# Fitting a minibinder to a bacterial four-helix bundle

A tyrosine flanked by arginines marks this site on a bacterial four-helix bundle protein, offering an aromatic ring amid positive charge. The binder is a 79-residue miniprotein that faces it mainly through helices 2 and 5.

Target sequence: MTELVPMDGHGTHHMAMAPRRRRNLLHQLDVYRCALQLYQAVRRIVSYFPRGEADLRSQMRRASRSVPFNIGEGVGKRGNARAASYEIALGETKEIIVALDCVEIDKLAPFEEVIAAQDLADRCAAMLTKLIGSVDRGRTP

Starting binder: MIEDLTPKEIIERLAEALKNSAEEEGMDEAADLILAVLDNPEAMKEAKKFVKTKEFKKIVKESKIQLPSEMLWVVAASS

Folding the sequences together gives this model.
């Protein structure tokens, strides 16, 4: 099927972004900001770890880097491919949530910083879930 | 300190950090600078200019961080 694109004058003109697409773009920026804040929080949290926790540090650093990476990948994709990248970011965020629970139980970092990171991770997961749902509904090539 | 950088300096350092973001230290710097851009309207304006350059497009192809193109889209839609 052929879809027509309005032309203005004798050239291509950028279409005004629909309100739903604008809201989704702003949501993508909000989740990306949250993911980077979580990355910063994890970097600081693991700096408190004793030497015996090198494996947990490595796991958390990898996961916290992977979240913004996969959000960025999803932004550049469409449809199911976009959703798939966001699903990977969500899985990595959930891995961080579990790891932060371990950090809290074992008291590996200051309580207030762990609570703040848990809040960031929970918000990131919630925003990713909502973002994934909106991609599925708005699918068009 | 990132807080002492001008908007143009933030973007210059961000470009370099993005090139090195496969390394842990480069990603650390990139994350800090992207957050600084998101929190600074003047740095956002400079980022909008930067994302239109060939340099940025090359970095995006070689890096996995897509933030500056989203910032450009948001700013363009707001105008």
């Amino acid at each position: 099927m052929t879809e027509l694109v309005p032309m203005d004058g004798h050239g291509t003109h950028h279409m005004a972004m629909a309100p739903r697409r604008r809201r989704n773009l702003l949501h993508q920026l909000d989740v990306y900001r949250c993911a980077l804040q979580l990355y910063q929080a994890v970097r600081r949290i693991v700096s408190y770890f004793p030497r015996g926790e090198a494996d947990l540090r490595s796991q958390m650093r990898r996961a916290s880097r992977s979240v913004p990476f996969n959000i960025g990948e999803g932004v550049g994709k469409r449809g199911n491919a976009r959703a798939a990248s966001y699903e990977i970011a969500l899985g990595e965020t959930k891995e961080i949530i579990v790891a932060l629970d371990c950090v809290e139980i074992d008291k590996l970092a200051p309580f207030e910083e762990v609570i703040a990171a848990q809040d960031l991770a929970d918000r990131c997961a919630a925003m990713l879930t909502k973002l994934i749902g909106s991609v599925d509904r708005g699918r068009t090539p | 300190m990132i807080e002492d950088l001008t908007p143009k300096e933030i973007i210059e350092r961000l470009a370099e950090a993005l090139k090195n973001s496969a390394e842990e230290e480069g990603m650390d710097e990139a994350a800090d600078l992207i957050l600084a851009v998101l929190d600074n309207p003047e740095a956002m304006k400079e980022a909008k200019k930067f994302v239109k350059t060939k340099e940025f497009k090359k970095i995006v192809k070689e890096s996995k961080i897509q933030l500056p193109s989203e910032m450009l889209w948001v700013v363009a839609a707001s105008s």

All structures here are models, and every effect on binding is predicted from them rather than measured. Each mutant is built from the best design so far and compared with it.

## Ala22Tyr

Problem: The binder's loop residue Ala22 hydrogen-bonds through its backbone to target Arg65. What does tyrosine do here?

Solution: The calculation sees little difference, and alanine stays. Tyr22 makes the same backbone bond, which needs no particular side chain.

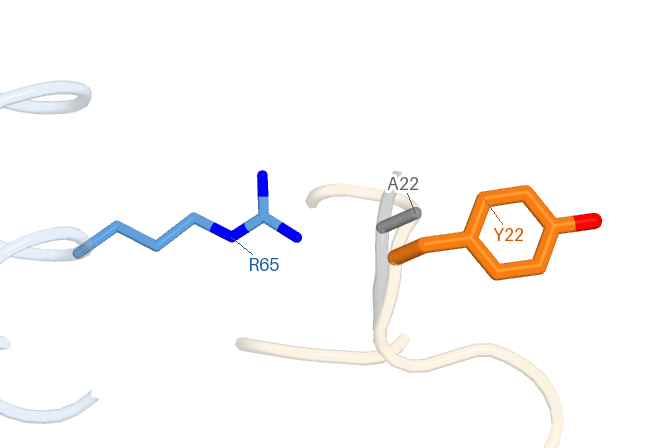
Ala22Tyr beside target Arg65, with the old side chain gray, the new one orange and target residues blue. Only one of the repeated predictions is pictured each time, with dashes for its possible hydrogen bonds; the text goes by what most predictions agree on, which may be fewer bonds.

## Glu24Ala, Ile34Leu and Leu35Tyr

Problem: On binder helix 2, Glu24 forms salt bridges with target Arg57 and Arg61, Ile34 touches target Leu36, and Leu35 lies against target Arg33, Leu36, Gln37 and Gln40. How do these three replacements fare?

Solution: The mutant is a far poorer predicted binder, with no reliable placement on the target. Lost charge or a crowded tyrosine could be responsible, but the effects cannot be separated.

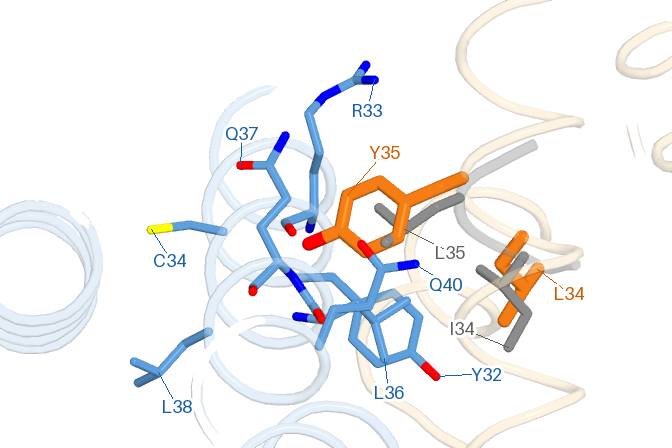
Leu35Tyr and Ile34Leu laid onto the earlier pose, near target Arg33, Leu36, Gln37 and Gln40.

## Ser21Thr

Problem: Ser21, in a binder loop, only grazes target Arg65. Does threonine's extra methyl group matter?

Solution: In silico it is a tie, so serine remains. Thr21 gains a backbone hydrogen bond to Arg65 and binder Met27 reaches target Phe69, with no clear payoff.

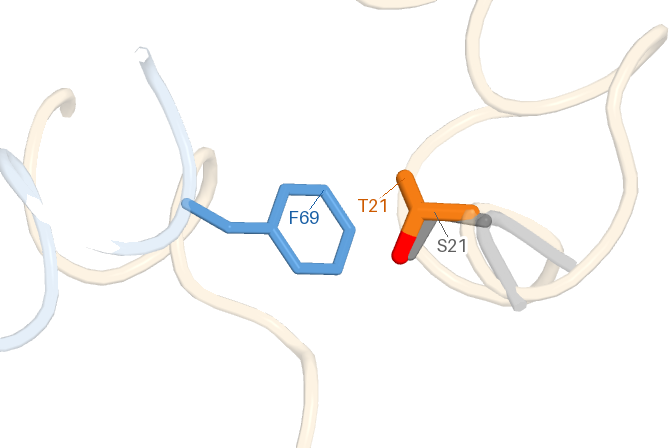
Ser21Thr with target Phe69.

## Glu24Asp

Problem: Binder Glu24 pairs with target Arg57 and Arg61. What happens with the same charge on a shorter side chain?

Solution: The calculation disfavors it. Asp24 pairs with target Arg65 instead, probably because it cannot reach the original partners.

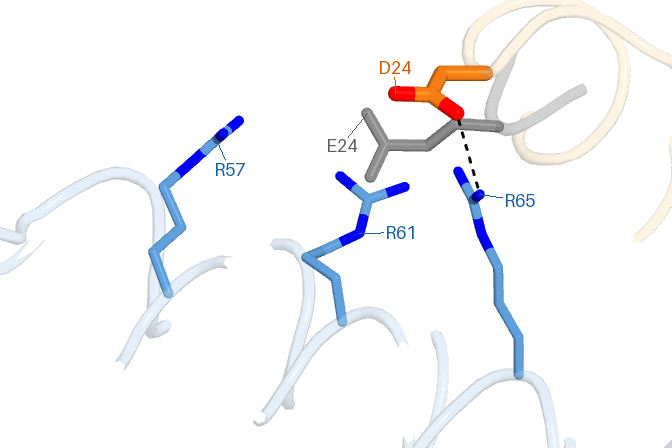
Glu24Asp among target Arg57, Arg61 and Arg65.

## Lys64Glu, Met71Phe and Trp73Ile

Problem: The binder's loop residue Lys64 brushes target Phe69. On helix 5, Met71 brushes target Leu29 and Trp73 has no stable partner. What comes of replacing all three?

Solution: Predicted binding is essentially unchanged, and none is kept. Phe71 skims target Tyr32 while the other two make no lasting contact, suggesting that these positions are peripheral in this pose.

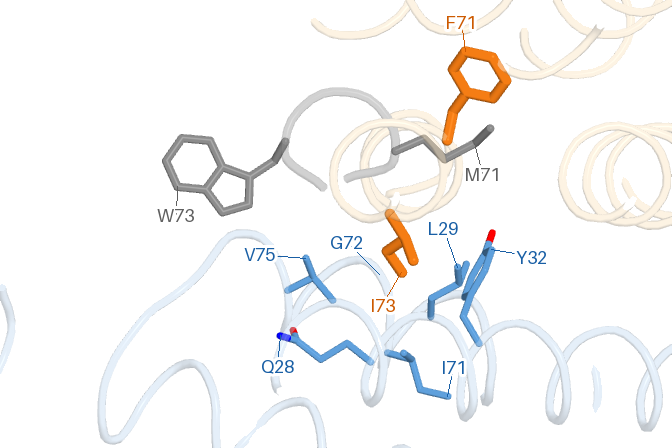
Trp73Ile and Met71Phe near target Gln28, Leu29, Tyr32 and Val75, with the old binder laid onto the new pose.

## Asp32Glu

Problem: Asp32, on binder helix 2, hydrogen-bonds to target Gln40 and forms a salt bridge with target Arg43. How does a longer acid compare?

Solution: It underperforms in silico. Glu32 only grazes Gln40, binder Glu24 trades target Arg57 for Arg43, and binder Asp28 loses its bridge to target Arg61. The extra length may suit this polar network less well.

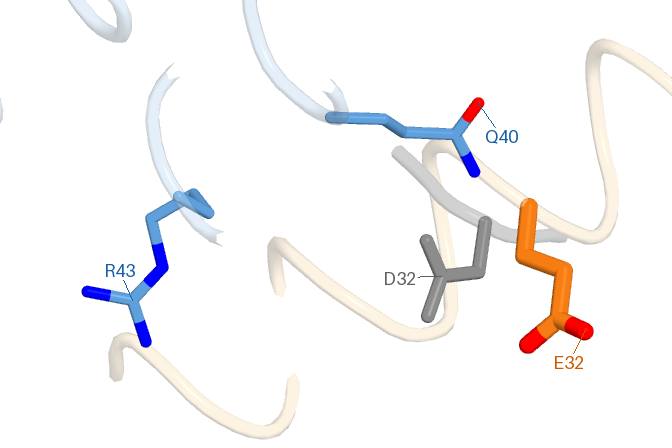
Asp32Glu with target Gln40 and Arg43.

## Ala31Phe

Problem: Ala31, on binder helix 2, rests against target Tyr39. What follows when its methyl becomes a benzyl group?

Solution: This mutant is a better predicted binder and becomes the best design so far. Phe31 contacts target Leu36, Tyr39, Arg65, Pro68 and Phe69, apparently filling a largely hydrophobic hollow that alanine leaves empty. The binder resettles, and its Glu24 now pairs with Arg65 instead of target Arg57 and Arg61.

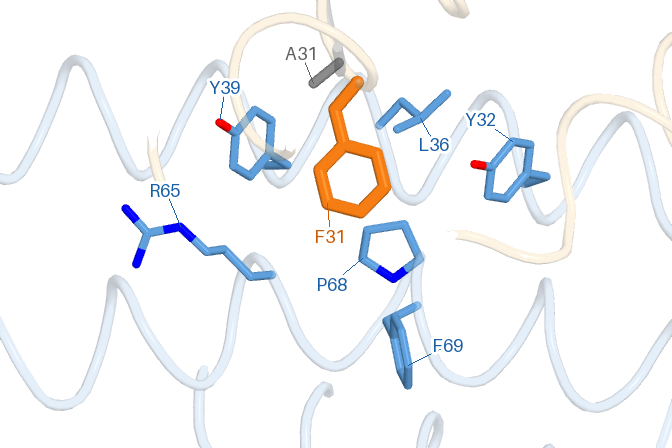
Ala31Phe among target Leu36, Tyr39, Arg65, Pro68 and Phe69.

## Glu24Gln, Met71Trp and Ala77Trp

Problem: Binder Glu24 bridges to target Arg65, Met71 now touches target Gln28, Leu29 and Val75, and Ala77, on helix 5, lacks a regular partner. What do an amide and two tryptophans bring?

Solution: The computed result is a draw, and the replacements are dropped. Gln24 still leans on Arg65 without the salt bridge, Trp71 loses methionine's contacts, and Trp77 brushes target Arg22. The bridge may be dispensable, unless other changes mask its loss.

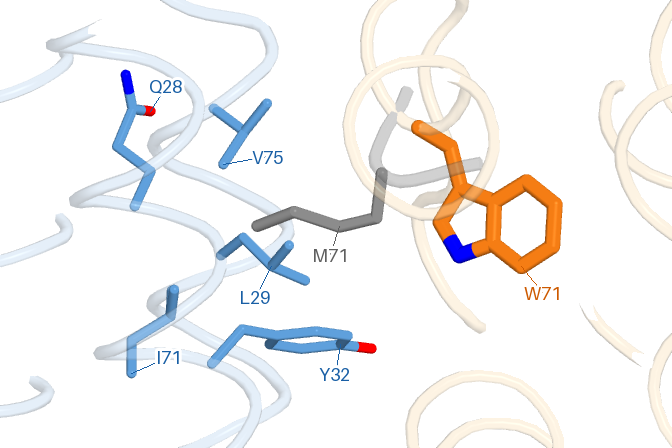
Met71Trp near target Gln28, Leu29 and Val75.

## Phe31Gln, Glu70Asn and Val74Tyr

Problem: Binder Phe31 sits in its hollow. On helix 5, Glu70 has no consistent contact and Val74 meets target Leu25 and Leu26. How does this trio of replacements do?

Solution: It is computed to be strongly unfavorable. Gln31 retains only target Leu36 and Tyr39, Asn70 finds no partner, and Tyr74 moves to target Val75 and Gly76 as the binder repositions. Losing the ring at 31 is a plausible cause, though not an isolated one.

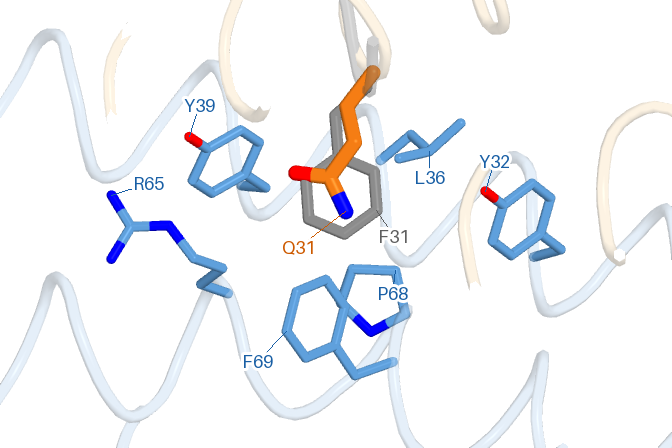
Phe31Gln with target Leu36, Tyr39, Arg65, Pro68 and Phe69.

## Gln66Gly

Problem: Gln66, in the binder loop before helix 5, lies against target Glu73. What if its side chain goes?

Solution: The mutant outperforms in silico, and Gly66 is carried forward. Glycine hardly reaches Glu73, but its flexibility may let helix 5 settle differently. In the new pose, binder Met71 loses its contacts, while binder Glu70 hydrogen-bonds to target Tyr32, touches target Gly72 and sits near the like charge of Glu73.

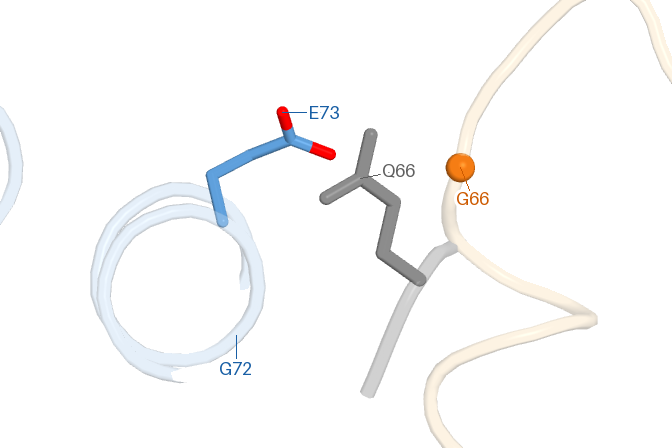
Gln66Gly near target Gly72 and Glu73.

## Glu24Lys, Phe31Leu and Leu38Val

Problem: Binder Glu24 pairs with target Arg65, Phe31 occupies the hollow, and Leu38, on helix 2, touches target Leu29 and Arg33. What is the effect of a charge reversal and two smaller side chains?

Solution: Together they make a poorer predicted binder. Lys24 puts positive charge beside Arg65, Leu31 reaches only target Leu36 and Tyr39, and Val38 lacks leucine's backbone hydrogen bond to Arg33. Any of these could contribute.

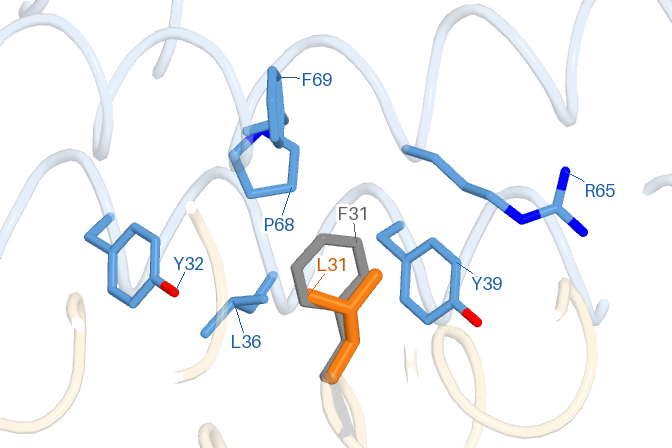
Phe31Leu with target Leu36, Tyr39, Arg65 and Pro68.

## Ala77Ser

Problem: Binder Ala77 now nestles against target Leu25 and Leu29. Does adding a hydroxyl change anything?

Solution: Serine is disfavored by the calculation. It makes no lasting contact, the binder moves, and its Glu70 leaves target Tyr32 and Gly72. A small polar group probably suits the two leucines poorly.

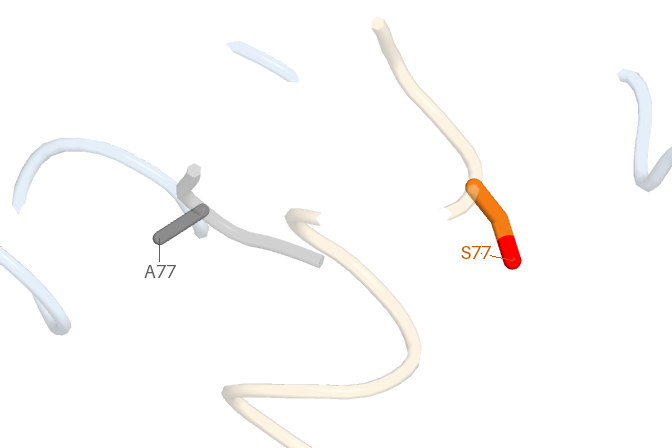
Ala77Ser, with the old binder laid onto the new pose and no target residue near enough to draw.

## Asp32Glu, Leu67Asn and Leu72Tyr

Problem: Binder Asp32 holds target Gln40 and Arg43. On helix 5, Leu67 skims target Tyr32 and Leu72 has no stable partner. How does this combination compare?

Solution: The mutant underperforms in silico. Glu32 keeps both polar interactions this time and adds target Tyr39, Asn67 brushes target Gly72 and Glu73, and Tyr72 stays unengaged. These contacts do not explain the decline.

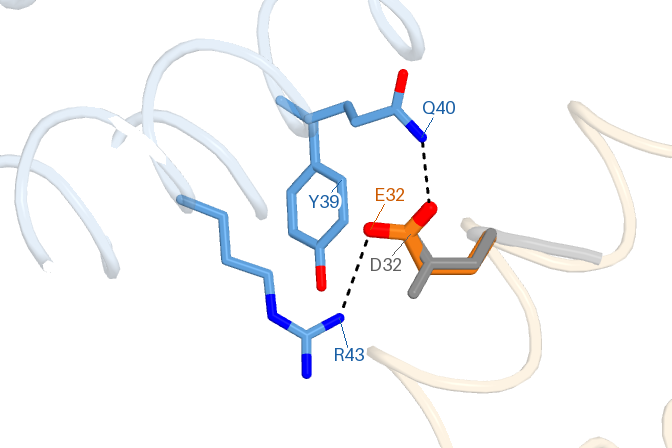
Asp32Glu with target Tyr39, Gln40 and Arg43.

## Phe31Lys

Problem: Binder Phe31 contacts target Leu36, Tyr39, Arg65 and Pro68. What does a long, positively charged side chain do there?

Solution: Lysine is computed to be highly unfavorable, and no dependable complex emerges. It would presumably remove the ring's packing while burying a positive charge beside Arg65.

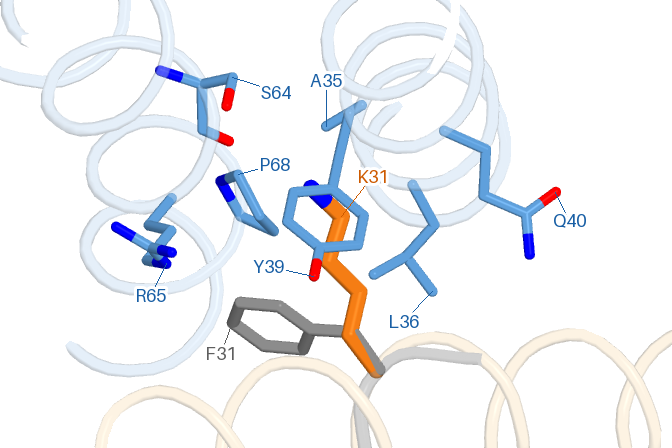
Phe31Lys laid onto the earlier pose, among target Leu36, Tyr39, Arg65 and Pro68.

## Ser69Ala

Problem: Ser69, on binder helix 5, has no persistent contact with the target. Does its hydroxyl matter?

Solution: The alanine mutant is a poorer predicted binder. Ala69 has no partner either, yet the binder shifts, and its Glu70 loses target Tyr32 and Gly72 while its Ile34 and Met71 meet Tyr32. The effect seems indirect, and the contacts leave its cause unclear.

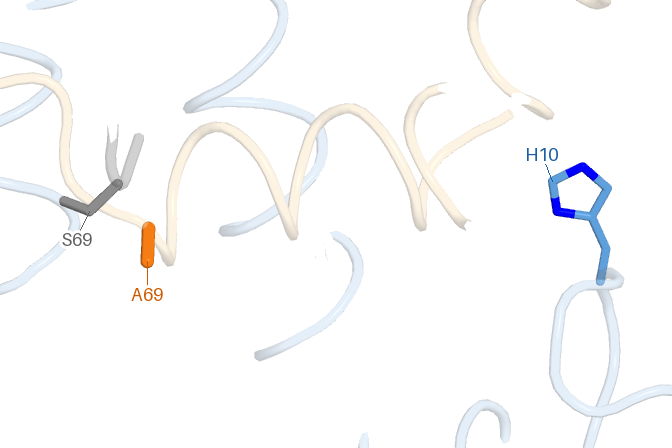
Ser69Ala with target His10.

## Ala22Asp, Glu70Gln and Met71Phe

Problem: Binder Ala22 and Met71 now lack regular partners, while Glu70 bonds to target Tyr32 and lies near target Glu73. What do these three replacements yield?

Solution: The calculation favors them, and all three join the best design so far. Gln70 gives up Tyr32 but hydrogen-bonds to Glu73 and the backbone of target Phe69, still touching target Gly72. Turning repulsion into a hydrogen bond is an appealing explanation. Asp22 and Phe71 make no lasting contact, but their contribution cannot be excluded.

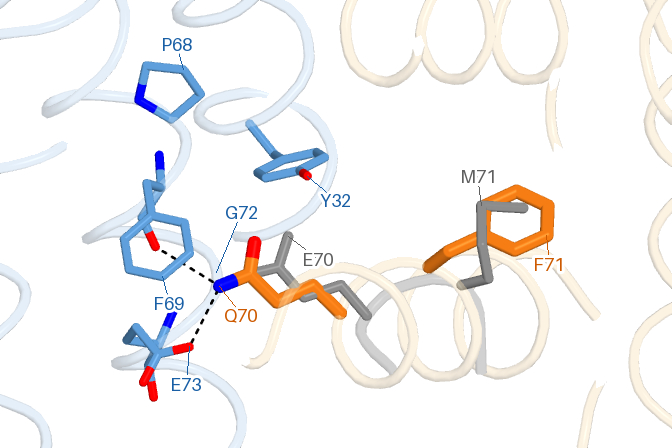
Glu70Gln and Met71Phe near target Tyr32, Phe69, Gly72 and Glu73.

## Glu24Ala, Phe31Ile and Leu35Phe

Problem: Binder Glu24 bridges to target Arg65, Phe31 spans the hollow, and Leu35 meets target Leu36, Gln37 and Gln40. How does helix 2 respond to replacing all three?

Solution: The mutant underperforms by a wide margin in silico. Ala24 only grazes Arg65, Ile31 touches just target Tyr39, and Phe35 keeps leucine's partners. The thinner contacts at 24 and 31 are the likelier causes.

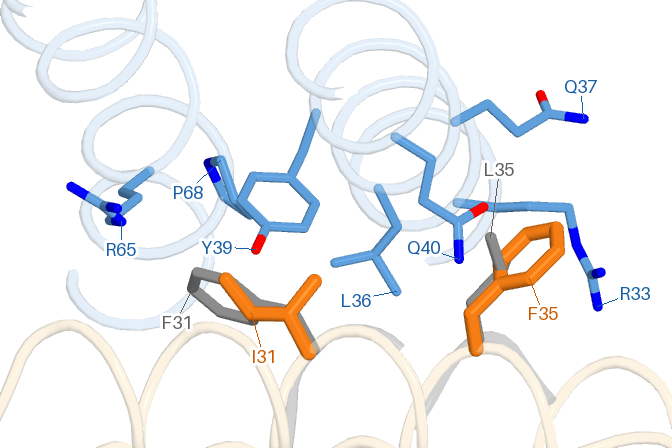
Phe31Ile and Leu35Phe near target Leu36, Gln37, Tyr39 and Gln40.

## Ile65Thr

Problem: The binder's loop residue Ile65 lightly touches target Phe69. What does a smaller, polar side chain do?

Solution: The prediction hardly moves, so isoleucine stays. Thr65 loses that marginal contact, and binder Gln70 gains a hydrogen bond to target Tyr32 without evident benefit.

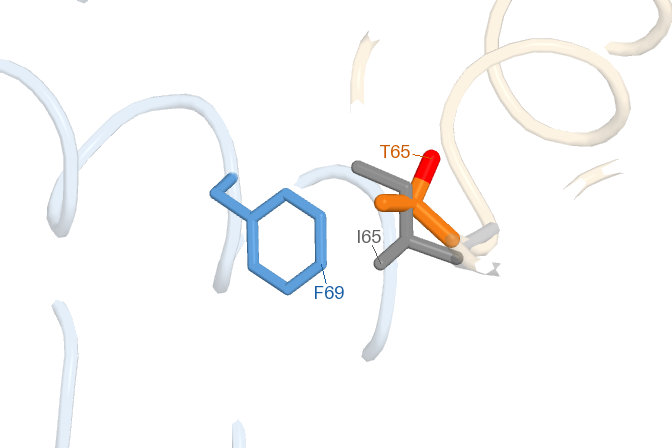
Ile65Thr beside target Phe69.

## What this target wants

The best design overall carries Ala22Asp, Ala31Phe, Gln66Gly, Glu70Gln and Met71Phe. It is a far better predicted binder than the start, with a confidently modelled interface.

Final binder: MIEDLTPKEIIERLAEALKNSDEEEGMDEAFDLILAVLDNPEAMKEAKKFVKTKEFKKIVKESKIGLPSQFLWVVAASS

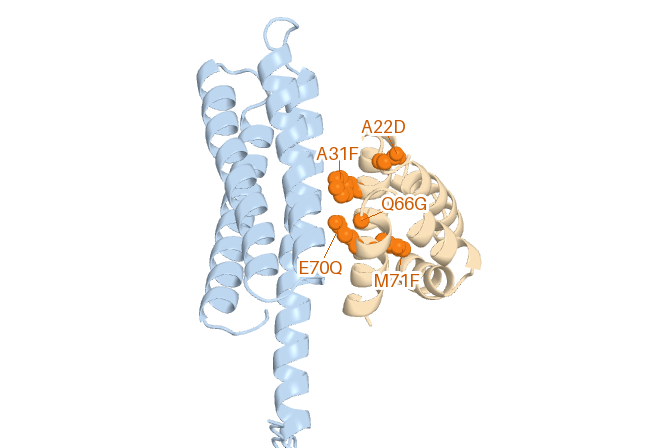
The final complex, with the target pale blue, the binder pale orange and the side chains that differ from the start as orange spheres.

The predictions favor phenylalanine at binder position 31, set among target Leu36, Tyr39, Arg65, Pro68 and Phe69. Around it, the binder's acids meet the target's arginines: Glu24 with Arg65, Asp28 with Arg61 and Arg65, Asp32 with Arg43, and Asp39 with Arg33. Binder Met27, Ile34, Leu35 and Leu38 supply hydrophobic packing.

On the other side of the interface, the calculation prefers glycine at binder position 66 and, as part of a group of replacements, neutral Gln70 facing target Glu73. Binder Trp73, Val74 and Ala77 cover the patch around target Leu29, Tyr32 and Val75.

The clearest thing to avoid is lysine at binder position 31, and mutants with glutamine, leucine or isoleucine there also fare worse, though always alongside other replacements. The predictions further discourage shortening binder Glu24 to aspartate, lengthening Asp32 to glutamate, putting serine at 77 or putting alanine at 69.